# Designing a minibinder against a DUF3343 protein

A phenylalanine sits at the middle of this site, on a target helix that also carries a proline, a tyrosine and a leucine. Beside it lie polar strand residues and a glycine-rich loop. The target is a DUF3343 domain-containing protein from the TACK group, possibly one domain of it. All structures and outcomes here are model predictions, not measurements.

Target: MERGLIIFGHVKDAFKAEKVLKASGFQIELTLPPKDVVKGCDLAISFNLNERPAVERALMENGVQYSNIVDSVKVSTKPLDMVKKFDYGDSIMFRCGSMKITIDKCDGTILNISGGGCPDVPYLFLQLVGKKIFEAKNPTTIGYSLCAYSLGKAFEEALKFYENFNRWNSSS

Starting binder, 68 residues: QKMTKEELIFILEYLLDGADDDDEEVDRKMFELMKENKDFLEFLKEKSDEMSIEEFANFLYDYYEENQ

Backbone model:
């Protein structure tokens, strides 16, 4: 199935588009397109290219702004919520997009947050680093940017890892 | 004890611009600087507690500009 890619100028428009298109029953996915397709905003929506006229109509009827629509068959994309992990032994790092969170495996301390360059990242760093992953607020409840969203996905995986690691290693 | 100008700039750039995706050496250096400069990090945390997200971003950027 050939895919189209909707390119946005602003993160809020991408999230609005996602809600509208999912509510209309389209099969869509938020993605991180390659840099050569977009500049500025690094969030896009993948959709079935066969449905392009209907997708464009749904966006227009709901007042959703976007920059462009391209044929994504010729481009490589990453799922927005794909989280990679890098186990360093005593600590483990989780990465989503450009955002990274590192925790102590034994006590759950958030050792570091890095990446991004979004305006809310310094705040997120200072509010979260040093806290236990199981006591900290999810970054999506604190920040507002794509960085906060990506960090939130990494945070969720880090918390799941910690809970599973400690549940398995603890008697119950 | 006393943070050098180079170390200060490194910390501020790390917070404002982030690190490259796979640069573990940069992340390790930041971790060591955080341990060596706890008073400065506590100062920044206190500022972040007093401000909105947007106010803190502007504060940190202005602080960076003043120290270049």
């Amino acid at each position: 199935m050939e895919r189209g890619l909707i390119i946005f100028g602003h993160v809020k428009d991408a999230f609005k588009a996602e809600k509208v298109l999912k509510a209309s029953g389209f099969q869509i996915e938020l993605t991180l397109p390659p840099k050569d397709v977009v500049k500025g905003c690094d969030l896009a929506i993948s959709f079935n290219l066969n449905e392009r006229p209907a997708v464009e109509r749904a966006l227009m009827e709901n007042g959703v702004q976007y920059s462009n629509i391209v044929d994504s068959v010729k481009v490589s994309t990453k799922p927005l919520d794909m989280v990679k992990k890098f186990d360093y032994g005593d600590s483990i790092m989780f990465r989503c997009g450009s955002m990274k969170i590192t925790i102590d495996k034994c006590d759950g301390t958030i050792l570091n947050i890095s990446g991004g360059g979004c305006p809310d990242v310094p705040y997120l760093f200072l509010q979260l680093v040093g806290k236990k992953i199981f006591e900290a607020k999810n970054p999506t409840t604190i920040g507002y940017s794509l960085c906060a969203y990506s960090l939130g996905k990494a945070f969720e995986e880090a918390l799941k890892f910690y809970e599973n690691f400690n549940r398995w290693n603890s008697s119950s | 004890q006393k943070m050098t100008k180079e170390e200060l700039i490194f910390i501020l750039e790390y917070l404002l611009d982030g690190a490259d995706d796979d640069d573990e050496e940069v992340d390790r250096k930041m971790f060591e600087l955080m341990k060596e400069n706890k008073d400065f990090l506590e100062f920044l945390k206190e500022k972040s507690d007093e401000m909105s997200i947007e106010e803190f971003a502007n504060f940190l950027y202005d602080y960076y500009e003043e120290n270049q």

Binder helix 1 places L15 against that phenylalanine, F125, while helices 3 and 4 cover target P122, Y123 and L126. Binder D22 and D27 form salt bridges with target R95 and K100. Mutations always refer to the binder, and each design is built on and compared with the working design, the best so far.

## The target helix and the neighbouring strand

K45N+F56D ranks far worse, and the model cannot place the binder with confidence. Binder K45 only grazes the target, but F56 lies against target P122, Y123 and L126. Putting a carboxylate on that hydrophobic patch is the likelier cause, although the mutations are not separated.

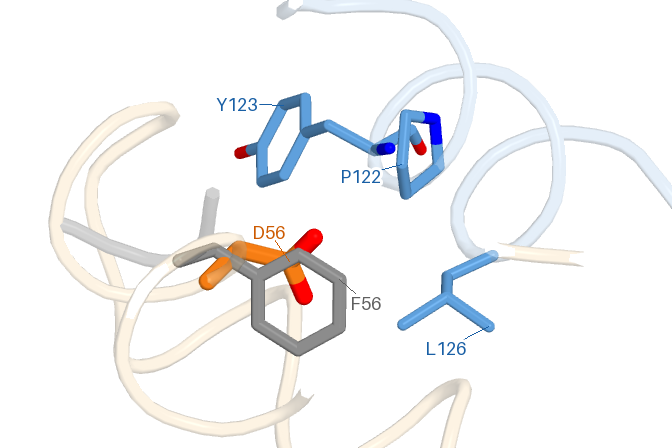
F56D beside target P122, Y123 and L126, with the old side chain gray, the new one orange and target residues blue. Here and below, any dashes link polar atoms that lie close in one sampled model; the description keeps to bonds found in a majority of the models.

D17E+M34Q ranks better and becomes the working design. Binder position 17 skims target G116 and G117 with either acid. Q34 keeps methionine's contact with target F125, and its amide adds hydrogen bonds to N112 and the L111 backbone, which plausibly explains the gain. Binder M30 also settles against F125.

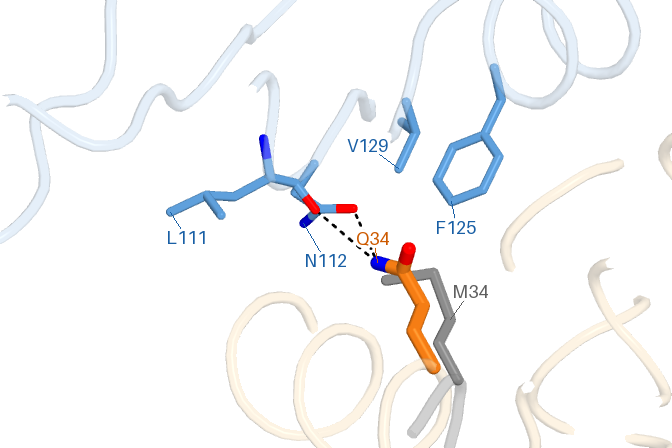
M34Q among target L111, N112, F125 and V129.

E24Q+Q34A is expected to hurt. Binder position 24 stays at the fringe, near target Y88, while alanine at 34 loses both hydrogen bonds and the F125 contact. This supports the idea that glutamine's length and amide matter here.

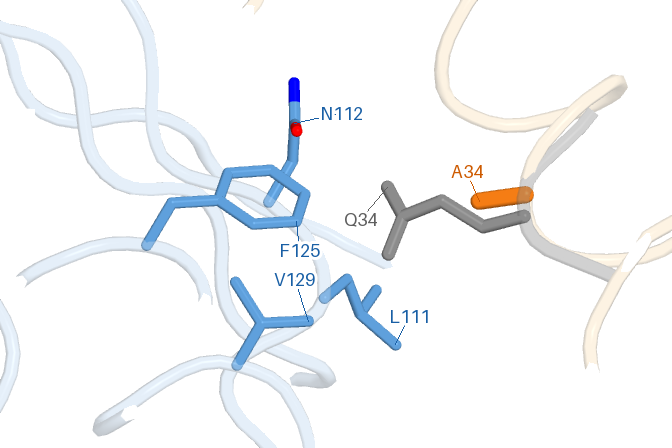
Q34A with target L111, N112, F125 and V129.

With Y14S+S48W, the modelled interface deteriorates sharply and no reliable placement emerges. Binder Y14 normally hydrogen-bonds to target N112 and S114, and S48 fits against Y123 while bonding to Q127. Serine is probably too short for the first role and tryptophan too bulky for the second; either could be responsible.

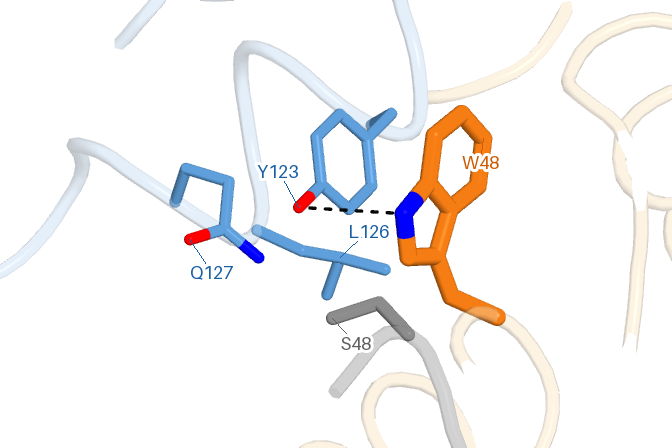
S48W beside target Y123, L126 and Q127.

## Helices 1 and 2 of the binder

E24I leaves the ranking about level and is not kept. Isoleucine rests against target Y88, which the glutamate only brushes, but this added hydrophobic contact brings no clear benefit.

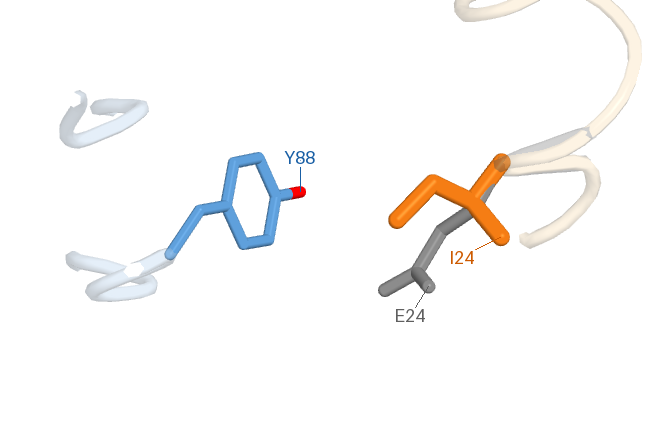
E24I next to target Y88.

L15R+D27N is far less likely to bind, by the model. Binder L15 nestles against target F125 and L126, whereas arginine finds no lasting partner. Neutral N27 gives up the K100 salt bridge and S114 hydrogen bond, and lies against Y88 instead. New contacts elsewhere, from binder F31 to target N112 and I53 to I142, apparently cannot offset these losses.

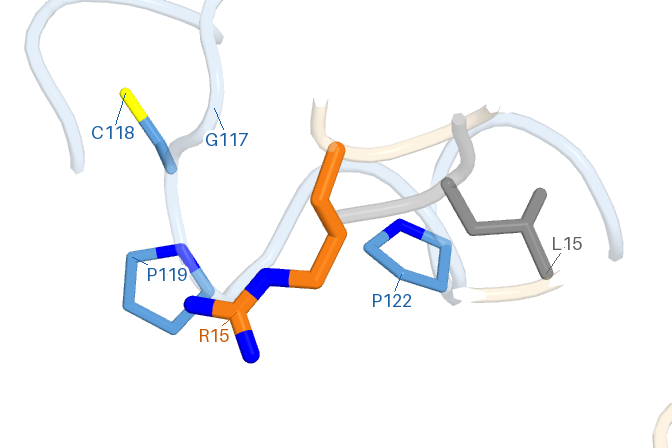
L15R near target G117, C118, P119 and P122, with the old binder laid onto the new pose.

F31M is superior by the score and joins the working design. The phenylalanine touches target L111, while methionine lies against N112. As the only mutation, it earns the credit; perhaps a flexible chain fits along this strand more easily than a rigid ring.

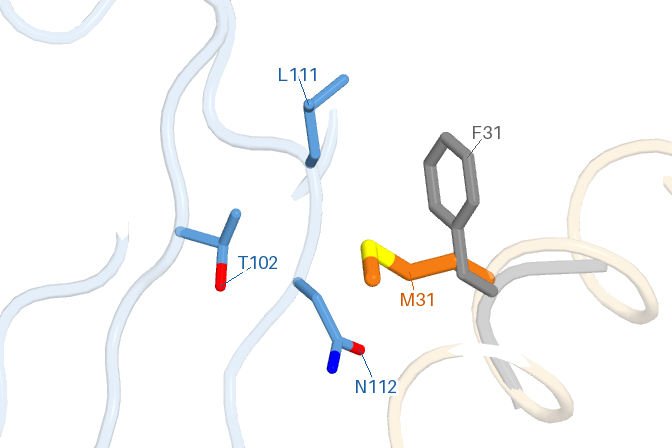
F31M with target T102, L111 and N112.

## Helices 3 and 4 and the proline-bearing surface

K45R+D49L makes little difference to the score, so the working design stands. Arginine reaches target L126 but, like lysine, holds a positive charge near target K131. Leucine loses the aspartate's hydrogen bond to Q127. Elsewhere, the binder's A19 backbone bonds to target S114 and A57 meets P119, so gains and losses may cancel.

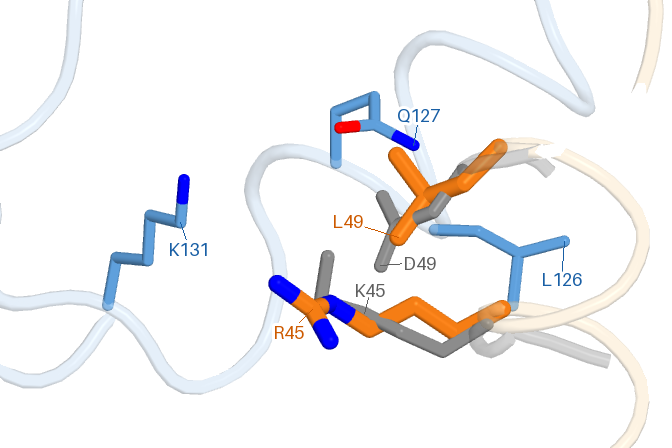
K45R and D49L beside target L126, Q127 and K131.

L16V+A57V ranks worse. Valine at 16 loses leucine's faint contact with target G117 and P122, and valine at 57 only grazes P119, as alanine does. These small differences hardly explain the result, though valine's modest helix propensity might contribute.

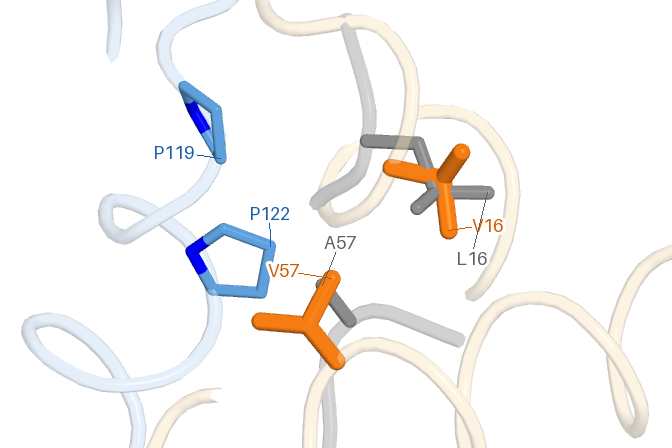
L16V and A57V near target P119 and P122.

L15F+I53Y is markedly inferior by the score. Binder F15 keeps target F125 and adds P122, while Y53 meets the same D120, Y123 and Y144 as isoleucine. The contacts offer no explanation, although two larger rings may crowd a close fit.

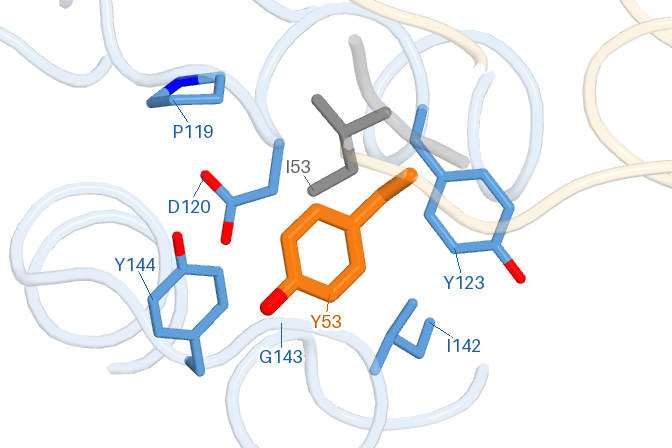
I53Y among target P119, D120, Y123, I142, G143 and Y144.

D20W+I53Y also ranks worse, though less severely. Tryptophan lies against target S98 and G116, and the backbone hydrogen bond at binder position 20 shifts from K100 to R95. Y53 adds target P119, while binder D27 loses its bond to S114. Tyrosine at 53 is common to both setbacks, which makes it suspect, but it is never tested alone.

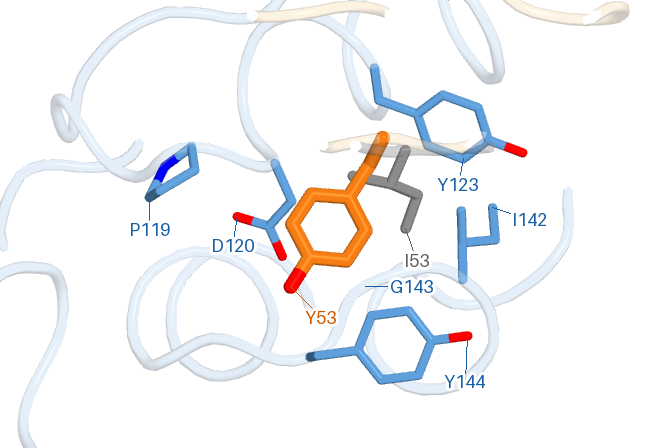
I53Y, here made with D20W, among target P119, D120, Y123, I142, G143 and Y144.

## The binder loop and the edges of the site

With D21P+A57H, the modelled interface improves, and both mutations are carried forward. Proline retains the S98 contact and the backbone hydrogen bond to K100, adds target R95, and may stiffen the binder loop. Histidine reaches across to target P119, which alanine scarcely meets. Binder E24 gains a hydrogen bond to target Y88 as D20 loses its backbone bond to K100. Either mutation could supply the benefit.

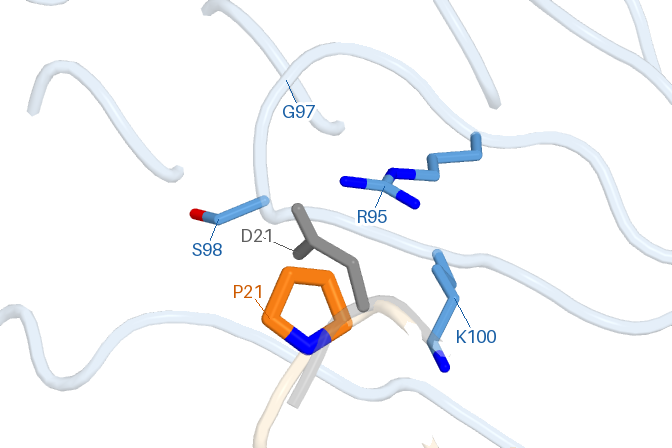
D21P beside target R95, G97, S98 and K100.

G18Y is expected to hurt. The binder glycine lightly touches target G115 and G117, whereas tyrosine makes no persistent contact, and binder E24 loses its bond to Y88. The loop may need glycine's backbone freedom or its small size.

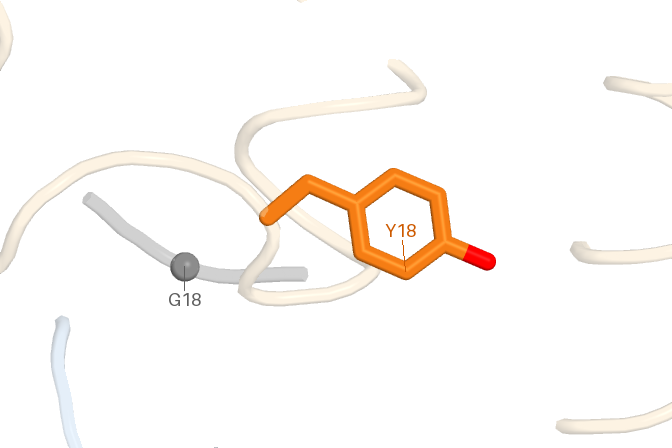
G18Y, with the old binder laid onto the new pose and no target residue close enough to be drawn.

L16A+F56W ranks much worse. Tryptophan covers the same target P122, Y123 and L126 as phenylalanine, and alanine still brushes P122. Binder S48 gains L126, but Y14 loses its S114 hydrogen bond, L15 leaves L126 and E24 no longer rests against Y88. An oversized ring or lost support from L16 could be shifting the binder.

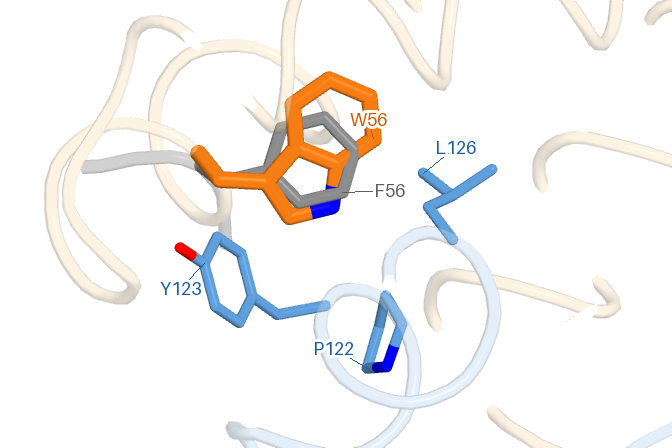
F56W against target P122, Y123 and L126.

E24T+I53P scores about the same and is not adopted. Threonine loses the hydrogen bond to target Y88, and proline keeps Y123 and Y144 but drops D120. A new backbone hydrogen bond between binder A19 and target G115, and contact between binder E54 and target Y144, may compensate. Proline is probably tolerated because position 53 lies near the start of its helix.

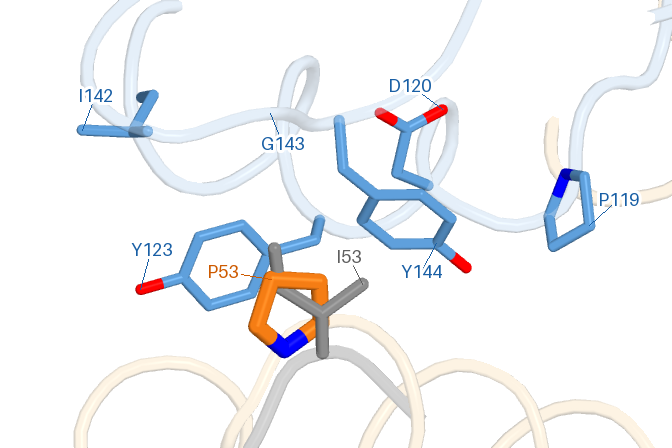
I53P among target P119, D120, Y123, I142, G143 and Y144.

P21E+M30D is much less likely to bind, according to the model. Glutamate keeps the backbone bond to target K100 but loses proline's contacts with R95 and S98. Aspartate trades methionine's F125 contact for a hydrogen bond to N112. Binder Y14 moves from target S114 to F125, and L15 leaves L126. Although binder D20 gains a salt bridge and backbone bond to R95, these seem a poor exchange for the lost nonpolar contacts.

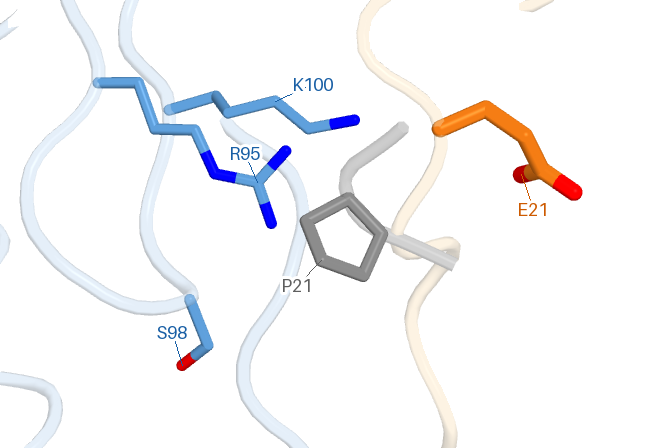
P21E beside target R95, S98 and K100.

## What the target wants from a binder

The best design overall carries D17E+D21P+F31M+Q34 in place of the starting D17, D21, F31 and M34, together with A57H. It ranks far better than the start, and its predicted interface is confident.

Final binder: QKMTKEELIFILEYLLEGADPDDEEVDRKMMELQKENKDFLEFLKEKSDEMSIEEFHNFLYDYYEENQ

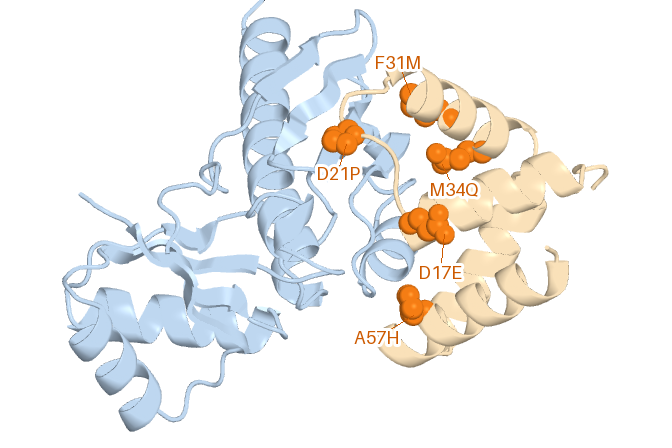
The final complex, with the target pale blue, the binder pale orange and side chains that differ from the start as orange spheres.

The predictions favor a closely fitted hydrophobic centre: binder L15 and M30 against target F125, and F56, supported by L44 and L60, over P122, Y123 and L126. Beside it, they favor small S48 near target Y123 and Q127, and a compact residue at 53 against Y123 and Y144.

Along the target strands, they favor binder Y14 and Q34 for hydrogen bonds around N112, flexible methionine at 31, and acids at 22 and 27 facing R95 and K100. Glycine at 18 is preferred to tyrosine, and proline at 21 is favored together with histidine at 57. Binder positions 24, 45 and 49 appear more forgiving.

Most of the warnings come from paired mutations, so they apply as trends. The predictions argue against charges at binder positions 15, 30 and 56, larger rings at 15, 48, 53 and 56, and shortened side chains at 14, 16 and 34.